Substitutions in a minibinder designed against a DUF2846 domain-containing protein

The target is a DUF2846 domain-containing protein from Halieaceae.

Target sequence: MSIRSVVVAAAALSAALAYNPVATAAEDAAAPATIIIYRADESIKTSRLRPAIHINGGAVSRLDRDEVLVLERAPGAYTLDSSMPGTEAITLDLKPGATYYVHSELKMRGSQVESTLVEVEEQVARVQQPDIGSAI

Starting binder sequence: SLSREAIREGFRAFERWFAARGADFEADPDADDAEEALLALAEELEADGDFDIVEFDDDGRRLVIEPRQ

Predicted structure:
Amino acid sequence: MSIRSVVVAAAALSAALAYNPVATAAEDAAAPATIIIYRADESIKTSRLRPAIHINGGAVSRLDRDEVLVLERAPGAYTLDSSMPGTEAITLDLKPGATYYVHSELKMRGSQVESTLVEVEEQVARVQQPDIGSAI
Amino acid sequence: SLSREAIREGFRAFERWFAARGADFEADPDADDAEEALLALAEELEADGDFDIVEFDDDGRRLVIEPRQ
Repeated sequence: MSIRSVVVAAAALSAALAYNPVATAAEDAAAPATIIIYRADESIKTSRLRPAIHINGGAVSRLDRDEVLVLERAPGAYTLDSSMPGTEAITLDLKPGATYYVHSELKMRGSQVESTLVEVEEQVARVQQPDIGSAI
Repeated sequence: SLSREAIREGFRAFERWFAARGADFEADPDADDAEEALLALAEELEADGDFDIVEFDDDGRRLVIEPRQ
């Protein structure tokens, strides 16, 4: 069953369309960066948990089990977080034209859900979640 | 195997339990692995002491999941 959903949110990101002509500090100005956020290799126990991903405090999308979320943003600093309680936010400093990979992982420990966001290298992400190749 | 309604009832009990703890939970019973997910999670929560699991016979396949008092 190929319910692995690839969510491409680029069309709804009006900030990416602006590509910040006033923000002249960006090198290769105009080239957006890409953030790929994915879930993979989780226990079936967390399969029904549907964290919402937040960027700079705004909800972007829910992230289902084994899903890949592809986002485009202008270069700059972004804080990624999750709606799951206890998640530590991470900050990415996006360079023009660069792609960043973030593994969102949920684990059950008894009745507690542990939620993490971890930036990983591309080859790690592609091994863990082969559907990234279809999303890009 | 459990009926769709029994799976939904179990998932809704988990949904309420997780919501009280600030976590989003999808209660839809229609995924291919819904019964497996329900039973695995029920076993984990019962082992931790948070739920009682009572199987009662509608066909030998009905599961009742209740938070411990």

All structures and outcomes are computed, not measured, with each effect judged by comparing predicted interfaces.

The first mutant carries the binder loop substitutions Asp24Glu and Glu26Asp, and it comes out far ahead of the starting design in the prediction. The longer Glu24 keeps the salt bridge to target Arg62, packs against it, and gains a salt bridge and a backbone hydrogen bond to target Arg50. The shorter Asp26 shifts its salt bridge from target Arg50 to Arg48, with which it remains paired backbone to backbone. The acids seem better matched to the arginines, though neither substitution is tested alone. This mutant becomes the parent sequence.

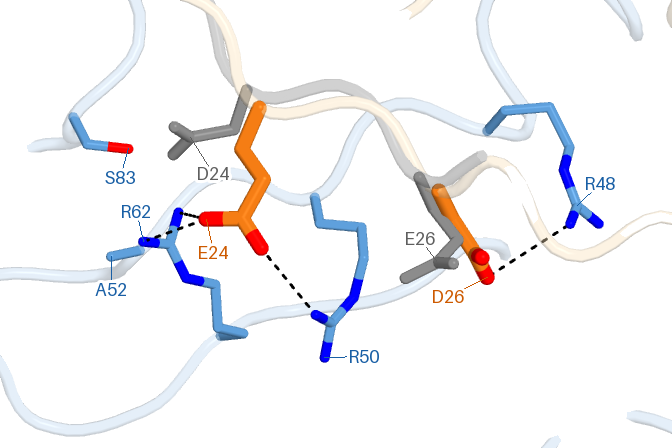
Binder substitutions Asp24Glu and Glu26Asp with target Arg48, Arg50 and Arg62, showing old side chains in gray, new ones in orange and target residues in blue. Throughout, dashed lines are the polar contacts of just the one model drawn; the text follows the consensus of the predictions, so the two can differ.

Trp17Gln in the binder's first helix, paired with Ala37Lys in its second, falls far behind the parent sequence. Trp17 lies against target Ser111 and Ala37 against target Ile44 and Arg48, whereas the mutant cannot be placed reliably. Losing the aromatic surface or bringing a positive charge near that arginine could be responsible.

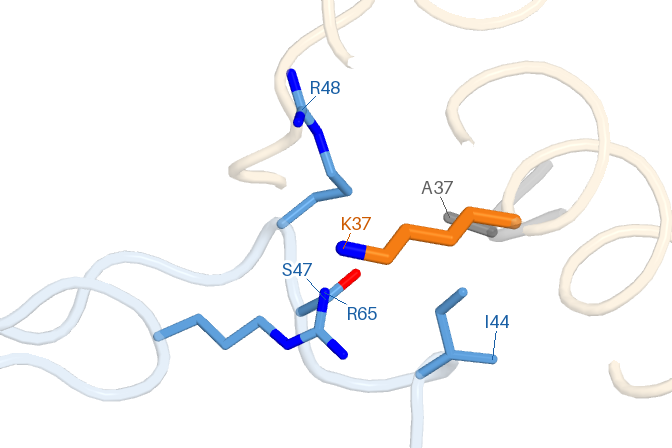
Ala37Lys laid onto the parent pose, with target Ile44, Ser47, Arg48 and Arg65.

With the loop substitutions Glu24Asp and Ala31Asp, the binder comes out about level, and the parent sequence is retained. Asp24 makes the same kinds of contact as the glutamate. Ala31 only grazes target Arg48, while Asp31 forms salt bridges to target Arg48 and Arg65. The contacts do not explain why these bring no net gain.

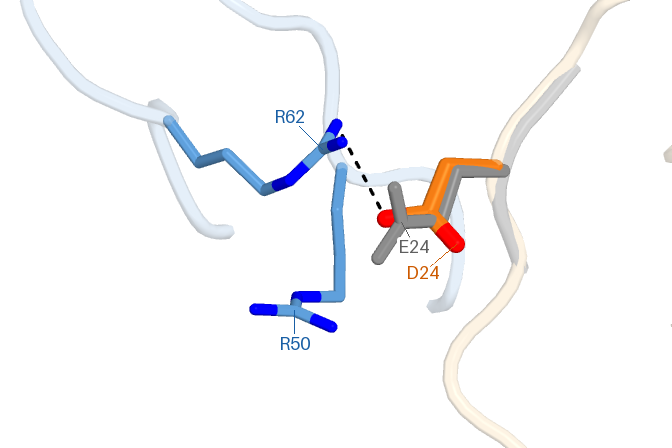
Glu24Asp beside target Arg50 and Arg62.

Combining Arg21Ala in the first helix with Asp48Glu in the second puts the mutant far behind. Binder position 21 has little contact in either form. Binder Asp48 fits against target Gly110 and Ser111 and hydrogen bonds to the serine, including its backbone. Glu48 trades this for a salt bridge to target Lys45, and binder Glu44 loses its packing against target Gly110. The shorter acid probably suits this target loop better.

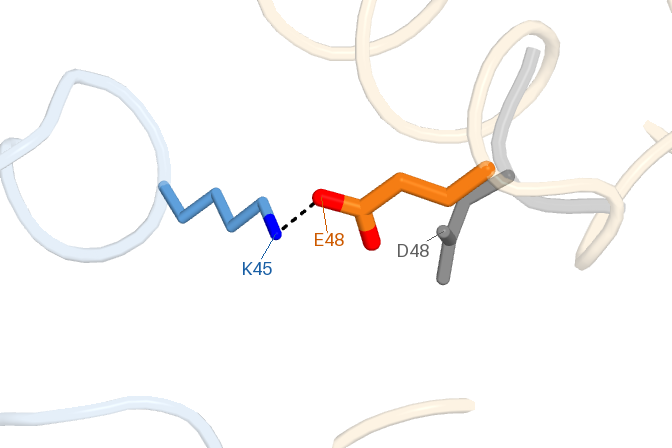
Asp48Glu with target Lys45, the parent binder laid onto the mutant pose.

The loop mutant Asp26Tyr with Asp32Tyr comes out far behind in the prediction, with no dependable binding arrangement. In the parent sequence, Asp32 merely brushes target Ile3, but Asp26 holds target Arg48 through backbone hydrogen bonding and a salt bridge. Replacing that acid with a bulky neutral ring is the likelier cause.

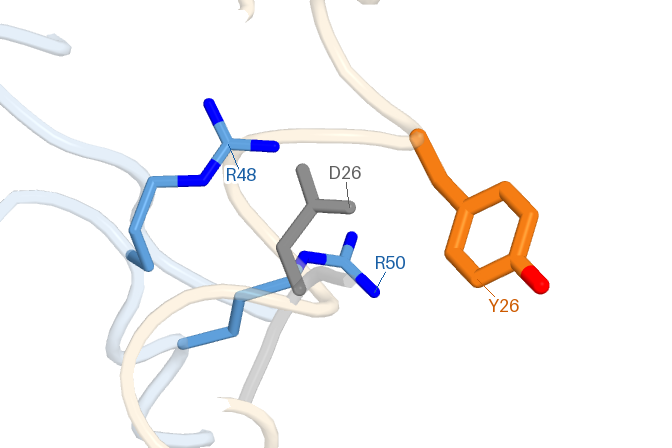
Asp26Tyr laid onto the parent pose, with target Arg48 and Arg50.

Arg21Met in the first helix and Glu24Ile in the loop together leave the binder far behind. Its position on the target becomes uncertain. Arg21 hardly reaches target Pro85, so the loss more plausibly reflects Ile24, which cannot replace the glutamate's salt bridges to target Arg50 and Arg62.

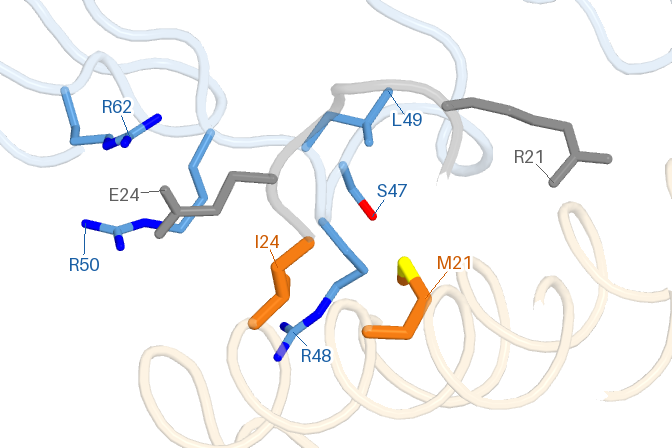
Glu24Ile and Arg21Met laid onto the parent pose, with target Arg48, Leu49, Arg50 and Arg62.

A mutant bearing Asp26Trp and Asp28Trp trails the parent sequence by a wide margin. Both loop aspartates hydrogen bond to target Arg48 through their backbones, and the mutant has no convincing docked structure. Tryptophan can stack on arginine, but here it removes negative charge and may distort the loop that presents those backbone groups.

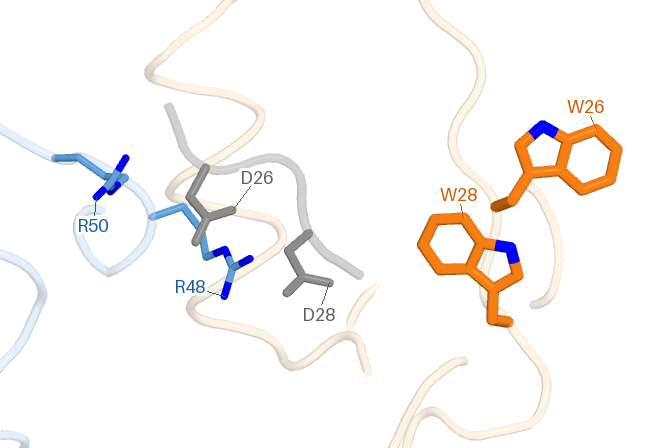
Asp26Trp and Asp28Trp laid onto the parent pose, with target Arg48 and Arg50.

Asp28His with Asp32Asn, in the same binder loop, comes out far behind. No reliable complex emerges, which the original contacts do not readily explain: Asp28 uses its backbone to engage target Arg48, and Asp32 is peripheral. The loop's overall charge or shape may matter.

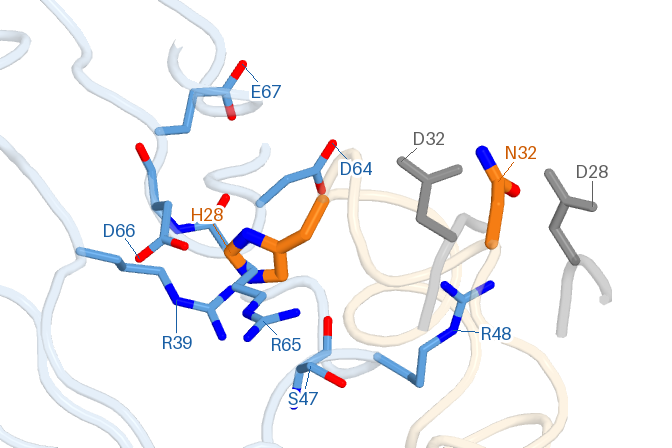
Asp28His and Asp32Asn laid onto the parent pose, with target residues including Arg39, Arg48 and Arg65.

The prediction places the loop mutant Phe25Tyr with Asp28Leu far behind. Both original residues contact target Arg48, Phe25 by packing and Asp28 by a backbone hydrogen bond, and the mutant's contacts are too uncertain to read. The added hydroxyl, the loss of an acid, or both could be at fault.

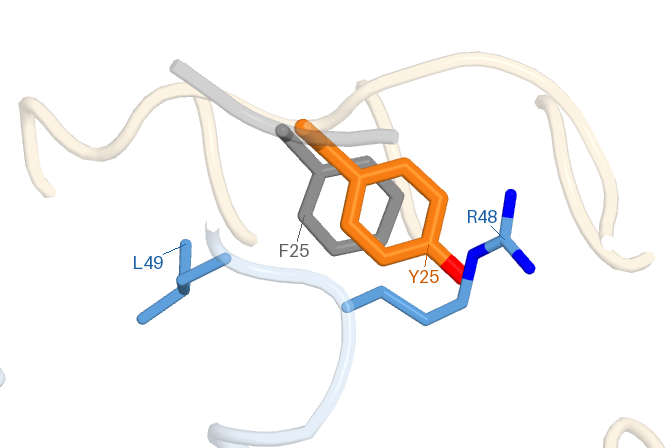
Phe25Tyr with target Arg48 and Leu49.

Phe18Pro in the first helix and Glu24Val in the loop give a mutant that finishes far behind. It has no well-defined placement. Proline removes the ring that rests on target Leu49 and is likely to disrupt the helix, while valine cannot form salt bridges with target Arg50 and Arg62.

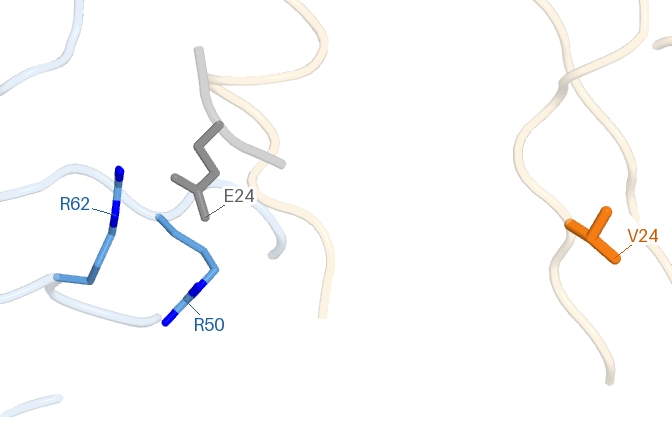
Glu24Val laid onto the parent pose, with target Arg50 and Arg62.

When the second helix carries Leu41Tyr and Asp48Phe, the binder falls far behind. Leu41 normally contacts target Met108, and binder Asp48 hydrogen bonds to target Ser111. The mutant is not docked with any certainty, perhaps because tyrosine crowds the leucine's site or because the phenylalanine side chain cannot replace the acid's hydrogen bonding.

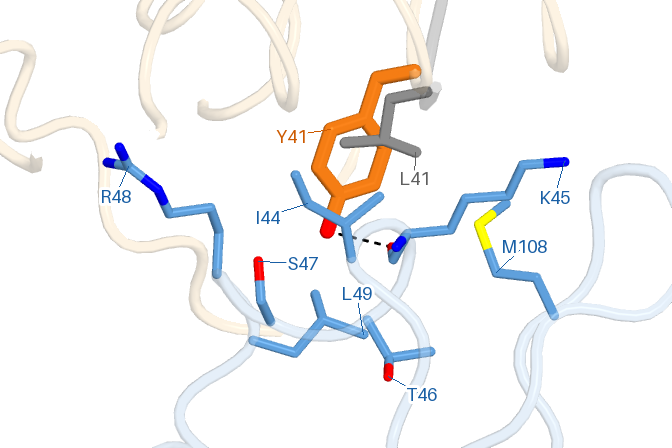
Leu41Tyr with target residues including Lys45, Leu49 and Met108.

Asp32Gln in the loop plus Glu36Ile in the second helix comes out far behind the parent sequence. Asp32 has only a marginal contact, and Glu36 lies against target Ile44. Isoleucine might seem a good partner there, so packing alone does not explain the lack of a credible complex. Reduced negative charge facing a basic surface is one possibility.

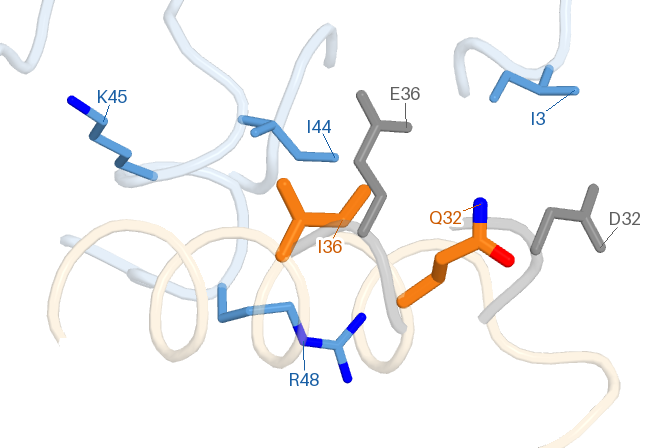
Asp32Gln and Glu36Ile laid onto the parent pose, with target Ile3, Ile44, Lys45 and Arg48.

Ala23Met in the loop and Leu41Glu in the second helix put the mutant far behind, and its binding mode is unresolved. Ala23 and Leu41 sit against target Met84 and Met108, respectively. A larger side chain may not fit at the former site, and a charged one probably suits the latter poorly.

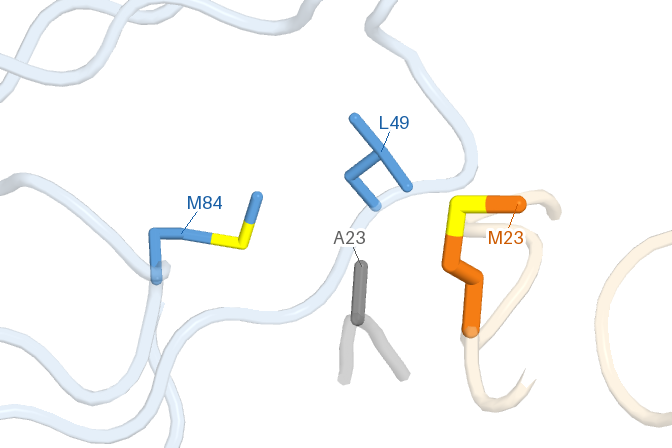
Ala23Met laid onto the parent pose, with target Leu49 and Met84.

The mutant with the loop substitutions Ala31Asp and Gly60Ala comes out ahead in the prediction. Where Ala31 scarcely meets target Arg48, Asp31 packs against it and forms a salt bridge. Binder position 60 has no consistent target contact before or after. The new charge pair is a plausible source of the gain, and Glu24Asp may have masked it earlier, although an indirect effect of Ala60 cannot be excluded. Both substitutions enter the parent sequence.

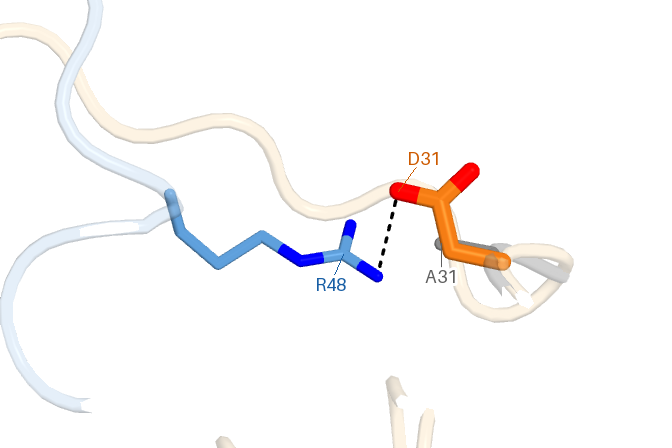
Ala31Asp beside target Arg48.

Against this updated parent sequence, Phe25Tyr in the loop with Ala37Leu in the second helix comes out far behind. Tyr25 adds target Leu49 to its contacts, Leu37 reaches beyond target Ile44 to Lys45 and Arg48, and binder Ala27 and Asp33 also gain contact with that arginine. However, binder Phe11 and Asp26 stop packing against it, and Asp26 loses some of its backbone hydrogen bonding. The added bulk appears to disturb a more favorable arrangement around target Arg48.

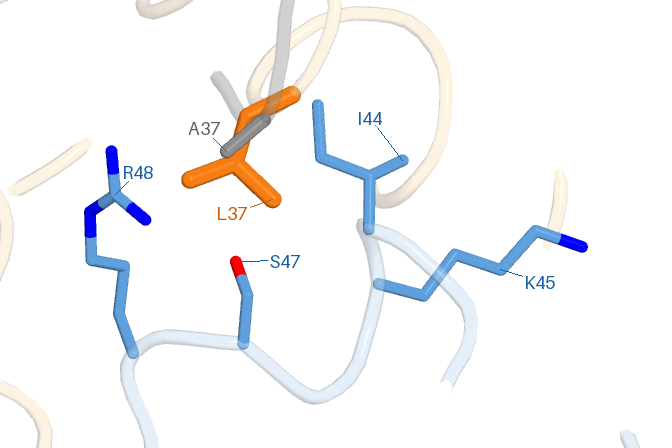
Ala37Leu with target Ile44, Lys45, Ser47 and Arg48.

Phe11Ser and Arg21Asp, both in the first helix, leave the binder far behind, without a trustworthy position on the target. Serine lacks the ring that Phe11 sets against target Arg48, which may explain the loss. Arg21 is only marginally in contact, but it could support the binder's own fold.

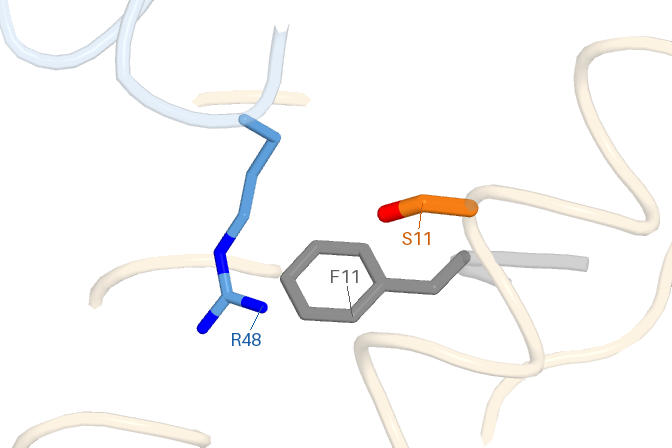
Phe11Ser laid onto the parent pose, with target Arg48.

The loop mutant Glu24Asp with Asp26Gly lands far behind in the prediction. These positions engage target Arg48, Arg50 and Arg62 in the parent sequence, but the mutant's interface cannot be assigned. Since Asp24 permits a defined complex in other designs, glycine is the stronger suspect, as it removes a salt bridge and probably loosens the paired backbone.

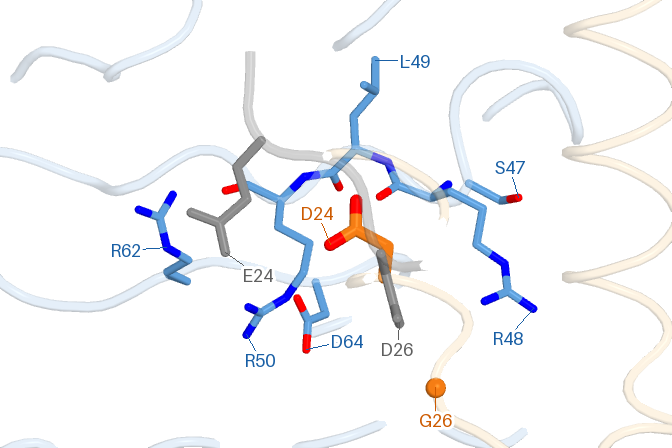
Glu24Asp and Asp26Gly laid onto the parent pose, with target Arg48, Arg50 and Arg62.

Pairing Glu24Asp with Ala60Arg, both in binder loops, brings the mutant out behind the parent sequence. Asp24 keeps the salt bridge to target Arg62 and the backbone hydrogen bond to target Arg50, but loses the packing and salt bridge with the latter. Neither Ala60 nor Arg60 steadily touches the target. Glutamate may span the arginines more dependably, though Asp24 reaches both in an earlier mutant and the charge of Arg60 could also contribute.

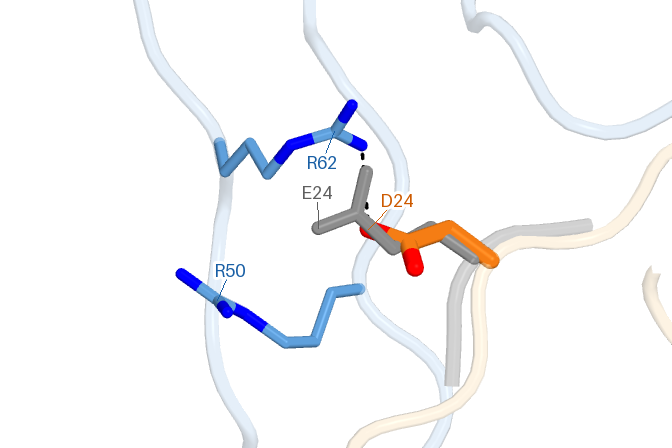
Glu24Asp with target Arg50 and Arg62.

The best design overall carries Asp24Glu, Glu26Asp, Ala31Asp and Gly60Ala. It comes out far ahead of the starting design, and its interface is predicted with confidence.

Final binder sequence: SLSREAIREGFRAFERWFAARGAEFDADPDDDDAEEALLALAEELEADGDFDIVEFDDDARRLVIEPRQ

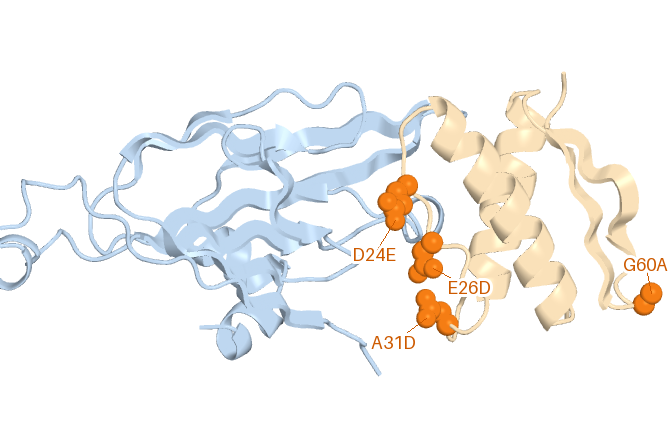
The whole final complex, with the target in pale blue, the binder in pale orange and side chains that differ from the start as orange spheres.

The predictions favor an acidic binder loop laid along the target's arginines. Binder Glu24 spans target Arg50 and Arg62, Asp26 and Asp31 pair with target Arg48, and Asp33 pairs with target Arg65. Backbone hydrogen bonds from binder positions 24, 26 and 28 accompany these salt bridges. Around them, the favored design sets aromatic Phe11 and Phe25 against target Arg48, Phe18 against target Leu49, Trp17 against target Ser111 and hydrophobic Leu41 against target Met108. Small alanines at binder positions 23 and 37 face target Met84 and Ile44. Binder Glu44 pairs with target Lys45, while the short acids Asp48 and Asp50 hydrogen bond to target Ser111.

The predictions disfavor mutants that neutralize the loop acids, remove the first helix's aromatic contacts, enlarge the interface alanines, replace binder Glu36 or Leu41, or lengthen binder Asp48. Because every mutant carries paired substitutions, these preferences for single positions remain inferences. Taken together, they point to well-placed negative charge and undisturbed packing around target Arg48 as more useful for predicted binding than added bulk.